The target was a glycosyltransferase family 32 protein from Klebsiella pneumoniae, possibly a single domain of it, with this sequence: MIPKIIHCIWLGGRELPALERKCIESWSIYNPDYKVIIWDEKNLVINDPEYNSAYEKKQWAYCADLARMKILYEYGGFYLDTDMEAIASFDNLLSYSFFAGKEDDEMINGAILGAEKDMNLYFLFMKK

The binder was a nanobody, which started from this sequence: EVQLVESGGGLVQAGGSLRLSCVASGITVDRYNMAWYRQPPGNERDWVATIAADLTFYADSVKGRFTVSRDNAKNTLYLQMNSLEPEDTATYYCWDNFYEIWGQGTLVTVSS

Backbone model:
Amino acid sequence: MIPKIIHCIWLGGRELPALERKCIESWSIYNPDYKVIIWDEKNLVINDPEYNSAYEKKQWAYCADLARMKILYEYGGFYLDTDMEAIASFDNLLSYSFFAGKEDDEMINGAILGAEKDMNLYFLFMKK
Amino acid sequence: EVQLVESGGGLVQAGGSLRLSCVASGITVDRYNMAWYRQPPGNERDWVATIAADLTFYADSVKGRFTVSRDNAKNTLYLQMNSLEPEDTATYYCWDNFYEIWGQGTLVTVSS
Repeated sequence: MIPKIIHCIWLGGRELPALERKCIESWSIYNPDYKVIIWDEKNLVINDPEYNSAYEKKQWAYCADLARMKILYEYGGFYLDTDMEAIASFDNLLSYSFFAGKEDDEMINGAILGAEKDMNLYFLFMKK
Repeated sequence: EVQLVESGGGLVQAGGSLRLSCVASGITVDRYNMAWYRQPPGNERDWVATIAADLTFYADSVKGRFTVSRDNAKNTLYLQMNSLEPEDTATYYCWDNFYEIWGQGTLVTVSS
């Protein structure tokens, strides 16, 4: 089952803006027994030249795209961008081994990733 | 209202140990990231340790010597500090990353 952990990434050293804070609060409102991990430069360690190059160029969204796969591989759980608002519980997604979903009236109004620990998800980021 | 109250600081000899406590009210210590920071005299606050879900993370200067933990039943965050060195002298602060709330701090002085 997918662990009851919600991951997000916030890089660049700035304080979390009010909109993003409200979105993250919605995750806890609808999923009160889930834990939230906010990844930043202090707790995120990536040994990847592509990530390091993106970080030096301050390409935060690209850094997040690369890092979320490693996070889900190592820990499992759900990944959301900080601007995604929850509108329902994620409990009915827990039985999947992997989930990549679109907006749902009962769950979230944006894209969500969920995975069991140790799933290789790099194929999801192969784009033409 | 959210409050964080640190305690457990004091004077200790180099090589000694202390355990700091941070009692939270108005929030739960296990929902979001919780962290310890320290401010050496005349310096800015430095990150020490973070606990998030069941994961712990440490600054390189304290790895292997300090342990962050929590007791959810007491809504309390802990920092166990072993093998203390004079450069660990600082005011130690509990930090709630999400609400951006600091405690008042507890002073740790390590004498040589």

The site on the target combined a helix bearing Arg21, Ile24, Glu25 and Ser28 with a strand running from Lys35 to Trp39, bordered by loop residues and Tyr75. The nanobody's CDR1 spanned helix and strand, CDR2 covered the strand's hydrophobic side chains, and CDR3 faced the helix. Numbering is sequential along each chain and follows no antibody scheme. Every structure and binding outcome described here was computed rather than measured.

Applied to the starting design, A53I was predicted to disfavor binding strongly. Ala53 in CDR2 had rested against the target's Lys35 and Ile37, and with isoleucine there the nanobody could not be placed reliably. A space that suited a methyl group may have been too tight for a branched side chain. The starting sequence remained the working design.

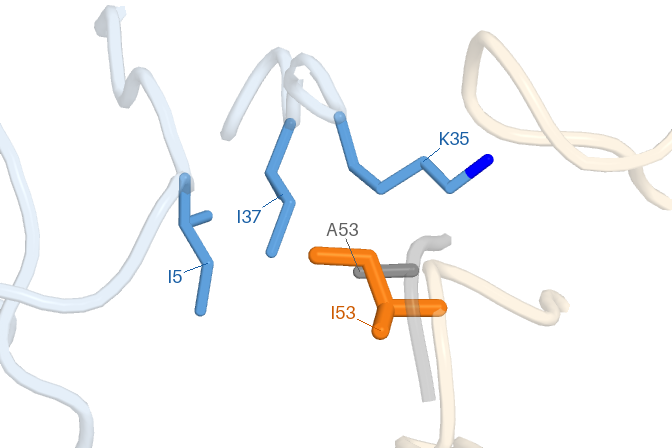
A53I is shown near target Lys35 and Ile37, with the old side chain in gray, the new one in orange and target residues in blue. In every panel, a dashed line is a polar contact in that particular model; only those that persist from model to model count as bonds in the text.

All told, the variant with Y32I and F57N was modelled as binding far more weakly. Tyr32 in CDR1 had hydrogen-bonded to target Ser28 and touched Val36, while Phe57 in CDR2 had lain against target Trp39 and Asn43. No dependable complex emerged. Losing either aromatic ring could have been responsible, and the pair was discarded.

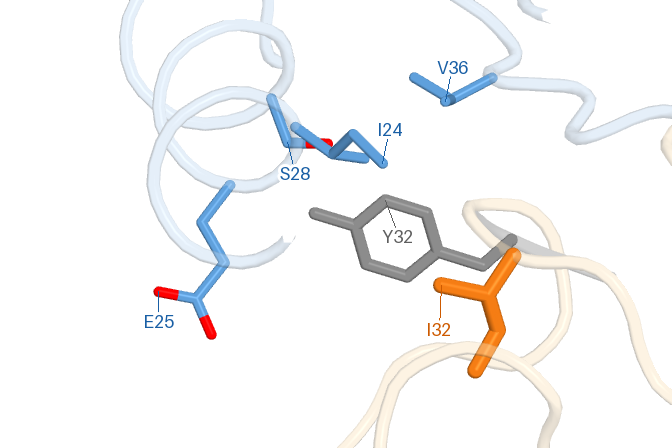
Y32I is shown with target Ile24, Glu25, Ser28 and Val36.

Predicted binding with D30E and F98K worsened sharply. Asp30 in CDR1 had formed a salt bridge with target Lys35. Phe98 in CDR3 had nestled among target Leu16, Arg21, Ile24 and Glu25, its backbone hydrogen-bonded to Arg21. The variant had no well-defined position on the target. Lysine would have brought a positive charge into a partly hydrophobic patch beside an arginine, a plausible cost, though neither change was tried alone.

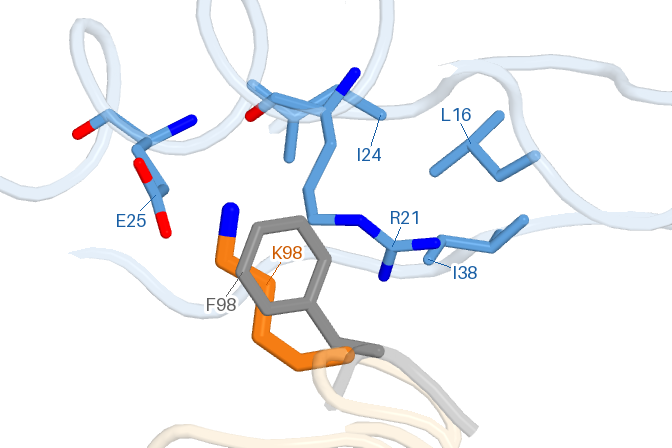
F98K is overlaid on the working design's pose, among target Leu16, Arg21, Ile24 and Glu25.

The design carrying Y32N and F98W was expected to bind the target much worse. It shortened the binder side chain that reached target Ser28 and Val36 and enlarged the ring against the helix, leaving the binding arrangement uncertain. Lost contact at the first position, crowding at the second, or both could explain this.

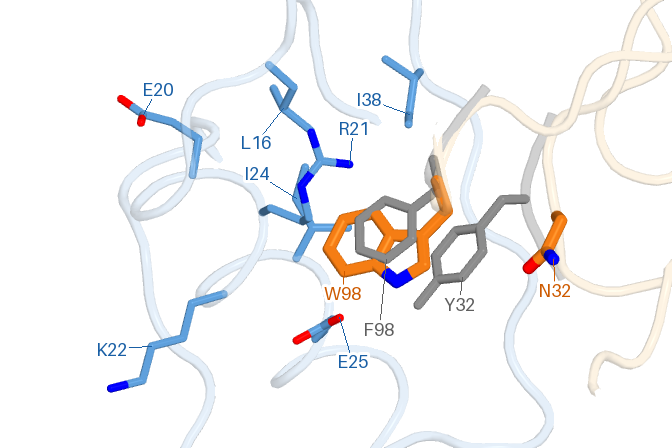
F98W and Y32N are overlaid on the working design's pose, near target Leu16, Arg21, Ile24, Glu25 and Ile38.

Computed affinity for A52P was severely compromised. Ala52 in CDR2 had touched target Ile37, and the proline variant yielded no trustworthy complex. Proline restricts the backbone and removes its amide hydrogen, so it may have distorted the loop where it met the strand.

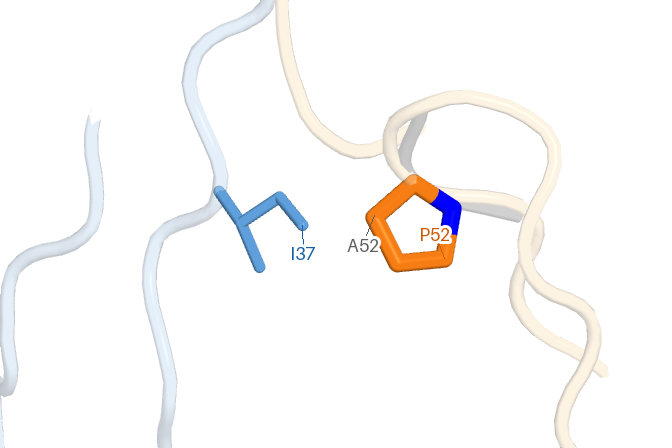
A52P is shown beside target Ile37.

In the working design, L55M heavily disfavored modelled binding. Leu55 in CDR2 had fitted against the target's Ile37, Trp39 and Tyr75, but with methionine no convincing fit was found. Both side chains are hydrophobic and similar in size, which suggested that this cluster preferred leucine's branched shape to a more flexible chain.

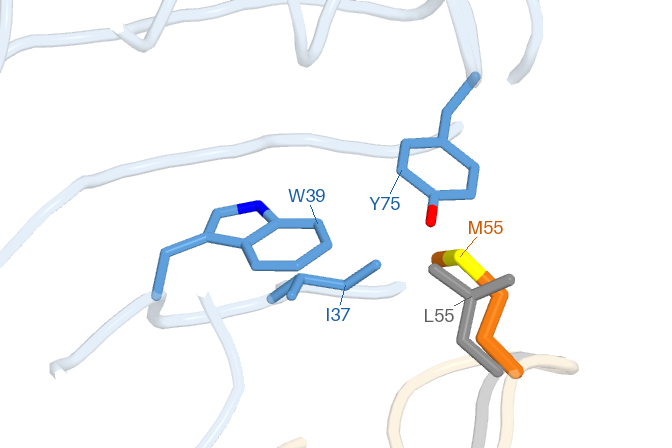
L55M is shown with target Ile37, Trp39 and Tyr75.

Taken together, A53R and Y99F gave much weaker predicted binding. The binder's Ala53 had sat against target Lys35 and Ile37, whereas Tyr99 in CDR3 had only grazed target Arg21 and Glu25. The variant's placement was unresolved. A long, positive arginine beside a lysine seemed the likelier problem, although the loss of the tyrosine hydroxyl could not be excluded.

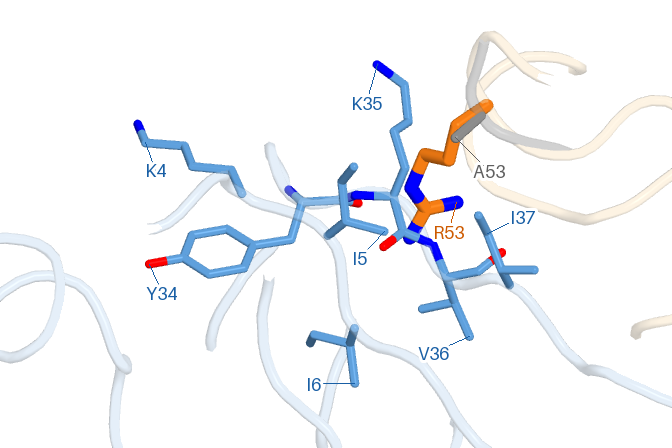
A53R is overlaid on the working design's pose, near target Ile5, Lys35 and Ile37.

Modelled binding with D30E and A53M fell steeply. Both changes lengthened binder side chains that met target Lys35, and no reliable interface remained to inspect. Glutamate kept the negative charge and methionine stayed nonpolar, so added bulk at one or both positions was a reasonable suspect.

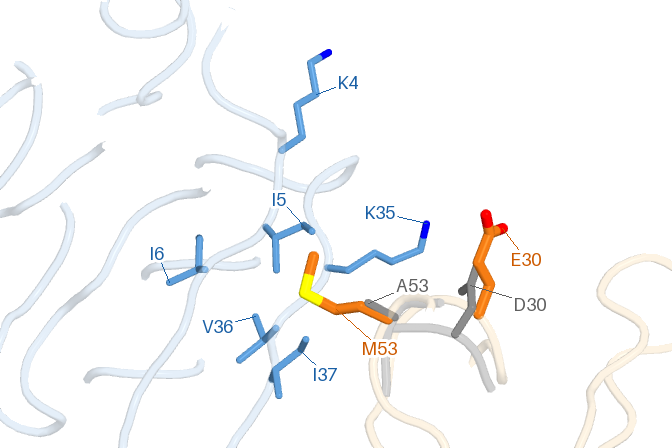
A53M and D30E are overlaid on the working design's pose, along target Lys35, Val36 and Ile37.

The F57L variant was predicted to bind far worse. The binder's Phe57 had presented its ring to target Trp39 and Asn43, and with leucine the nanobody found no clear seat. This isolated change suggested that hydrophobicity was insufficient here without the reach or flat face of an aromatic ring.

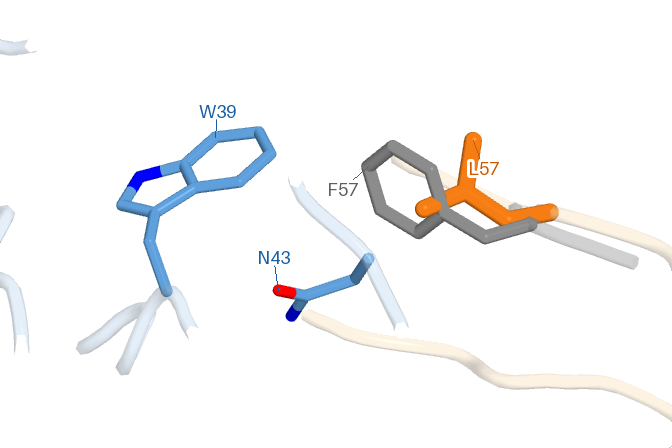
F57L is shown next to target Trp39 and Asn43.

Predicted affinity for N97M improved. Asn97 in CDR3 had made only glancing contact with target Ile38, while methionine lay against both Ile38 and Asp40. The longer, nonpolar side chain probably filled space that asparagine had left open. Elsewhere, the binder's Asp30 lost its close packing with target Lys35 but kept the salt bridge. N97M was carried into the working design.

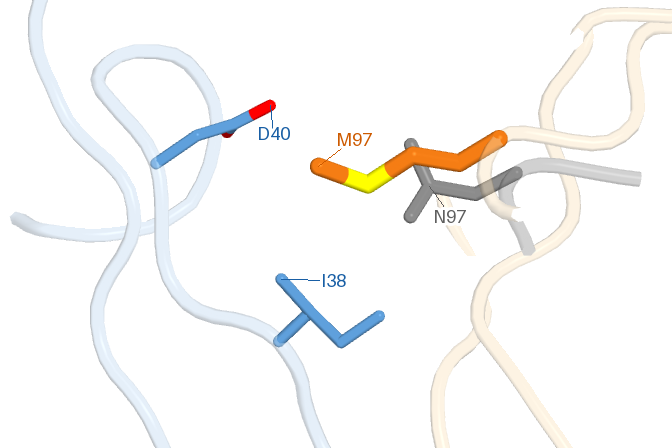
N97M is shown with target Ile38 and Asp40.

Added to this working design, R31L and N33V were computed to disfavor binding strongly. In CDR1, Arg31 had leaned on target Ser28, and Asn33 had touched target Ile38 and hydrogen-bonded to its backbone. The variant could not be positioned with any certainty. Neither new side chain can form hydrogen bonds, which may have loosened this loop's hold, but their separate costs were unknown.

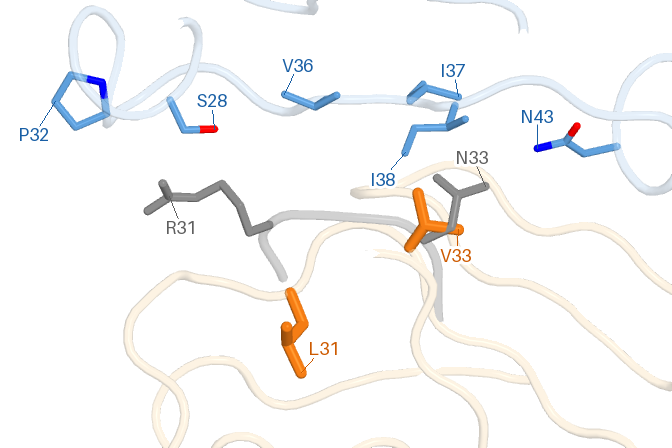
N33V and R31L are overlaid on the working design's pose, near target Ser28, Pro32, Val36 and Ile38.

Overall, the variant with D30V and F98R was expected to bind much more weakly. Valine could not keep the binder's salt bridge to target Lys35, and arginine replaced the ring that had covered target Arg21, Ile24 and Glu25. No credible complex resulted. The missing charge pair and repulsion from the target's arginine were both plausible causes.

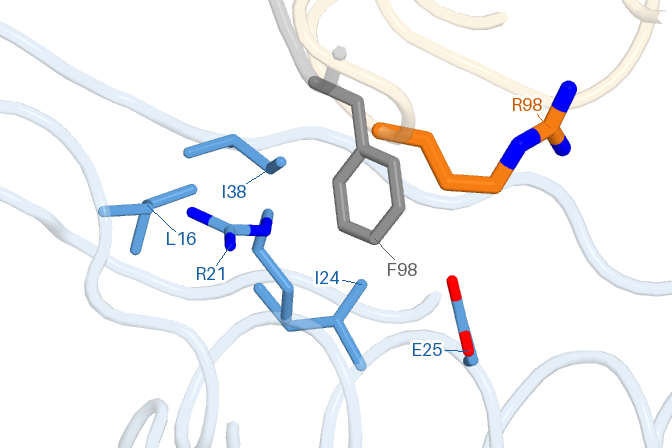
F98R is shown among target Leu16, Arg21, Ile24 and Glu25.

Computed binding with F98L and E100D improved. In CDR3, Leu98 kept the backbone hydrogen bond to target Arg21 and the contacts with Arg21 and Ile24, but no longer touched Glu25. The binder's Tyr99 now lay against that glutamate and hydrogen-bonded to it. Asp100 lost the binder's salt bridge to target Arg21 and its packing with Glu15, while staying near Glu15's like charge. Those losses did not explain a gain, but the smaller side chains may have let the loop settle with Tyr99 engaged. Both changes joined N97M in the working design, with neither individually credited.

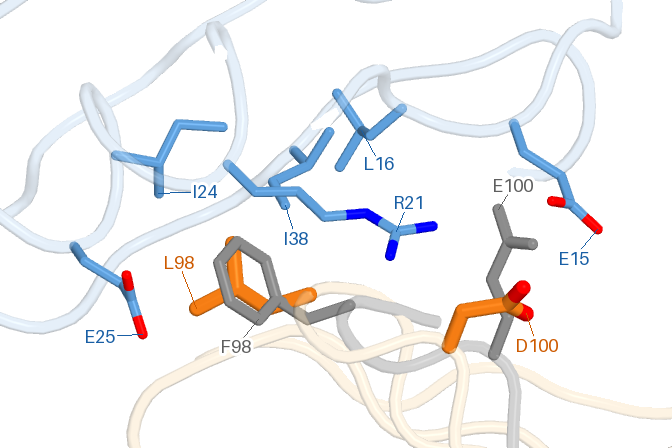
F98L and E100D are shown with target Glu15, Arg21, Ile24 and Glu25.

The design with R31L and A53V was modelled as binding far worse. The binder's Arg31 had touched target Ser28 and shared a backbone-to-backbone hydrogen bond with Val36, whereas Leu31 merely brushed Val36. The binder's Val53 kept alanine's contacts with target Lys35 and Ile37. The visible loss was therefore in CDR1, although valine's extra bulk might have helped push that loop off the strand. Neither change was kept.

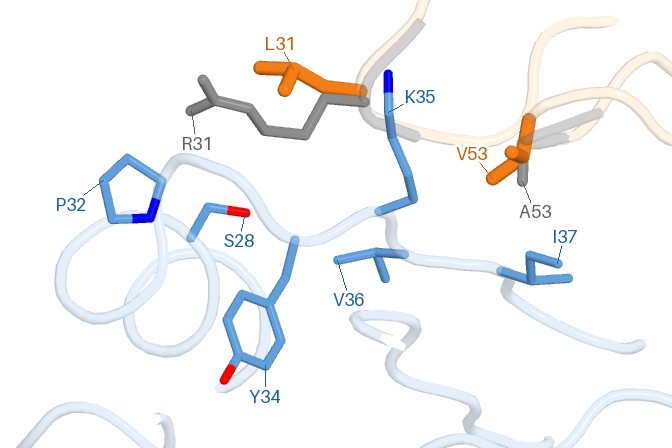
R31L and A53V are shown with target Ser28, Lys35, Val36 and Ile37.

Expected affinity for A52Y with L98I was greatly reduced. The binder's Ala52 had met target Ile37, and its Leu98 had met target Arg21 and Ile24, but the variant's binding geometry was indeterminate. Tyrosine may have been too large for the CDR2 position, or isoleucine's branch near the backbone may have fitted the helix poorly.

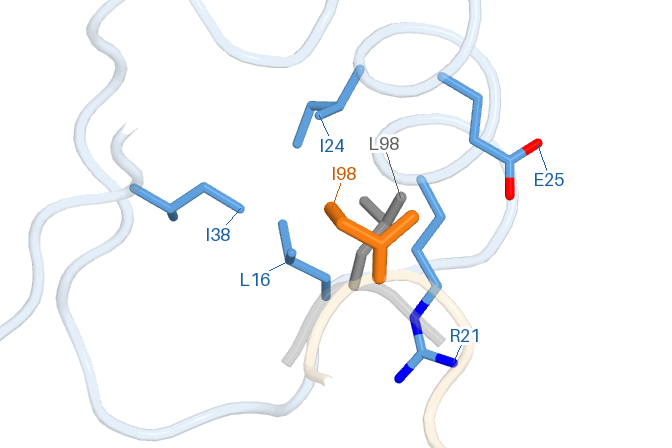
L98I is shown near target Leu16, Arg21, Ile24 and Glu25.

Applied to the working design, Y32W and M97H favored predicted binding. The binder's Tyr32 had touched target Ile24 and Val36 and hydrogen-bonded to Ser28, while Trp32 simply rested against Ser28. The binder's His97 kept contact with target Ile38 but lost Asp40. These local contacts did not account for the improvement. Elsewhere, however, the binder's Arg31 gained a hydrogen bond to target Ser28 and contact with Pro32, and framework Tyr37 regained contact with target Lys42. A small resettling of the interface may have been responsible, and both changes were kept.

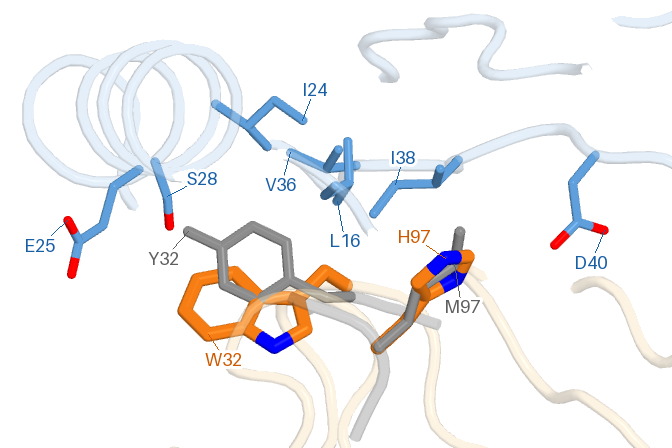
Y32W and M97H are shown with target Ile24, Ser28, Val36, Ile38 and Asp40.

That design was the best overall and was predicted to bind far better than the start, from which it differed by Y32W, N97H, F98L and E100D. Its sequence was: EVQLVESGGGLVQAGGSLRLSCVASGITVDRWNMAWYRQPPGNERDWVATIAADLTFYADSVKGRFTVSRDNAKNTLYLQMNSLEPEDTATYYCWDHLYDIWGQGTLVTVSS

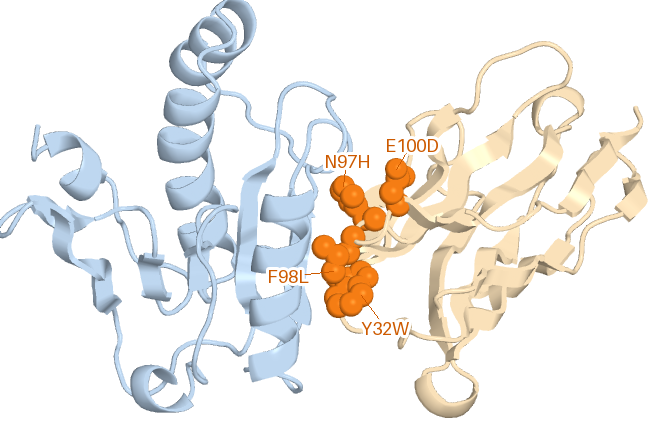
The whole final complex is shown with the target in pale blue, the binder in pale orange and the side chains that differ from the start as orange spheres.

The predictions favored a binder that fitted the target's strand closely. In CDR2, that meant small alanines at positions 52 and 53 against target Ile37, a leucine at 55 in the cluster of target Ile37, Trp39 and Tyr75, and an aromatic ring at 57 beside target Trp39. In CDR1, they favored keeping the polar anchors: Asp30 paired with target Lys35, Arg31 hydrogen-bonded to target Ser28 and the backbones of Pro32 and Val36, and Asn33 bonded to the backbone of target Ile38. Binder position 32 was aromatic in every retained design, and framework Tyr37 and Trp47 lay against target Lys42 in the final one.

CDR3 offered the most room for predicted gains. There the models favored methionine or histidine at 97 to reach target Ile38, a moderately sized hydrophobic residue such as leucine at 98 against the helix, and Tyr99 hydrogen-bonded to target Glu25. The salt bridge from binder position 100 was dispensable, at least alongside F98L. The changes most clearly disfavored, because each was tried alone, were proline at binder position 52, isoleucine at 53, methionine at 55 and leucine at 57. On the less direct evidence of paired changes, the predictions also argued against other bulky residues at 52 or 53, positive charge at 98, and hydrophobic replacements for the polar anchors of CDR1.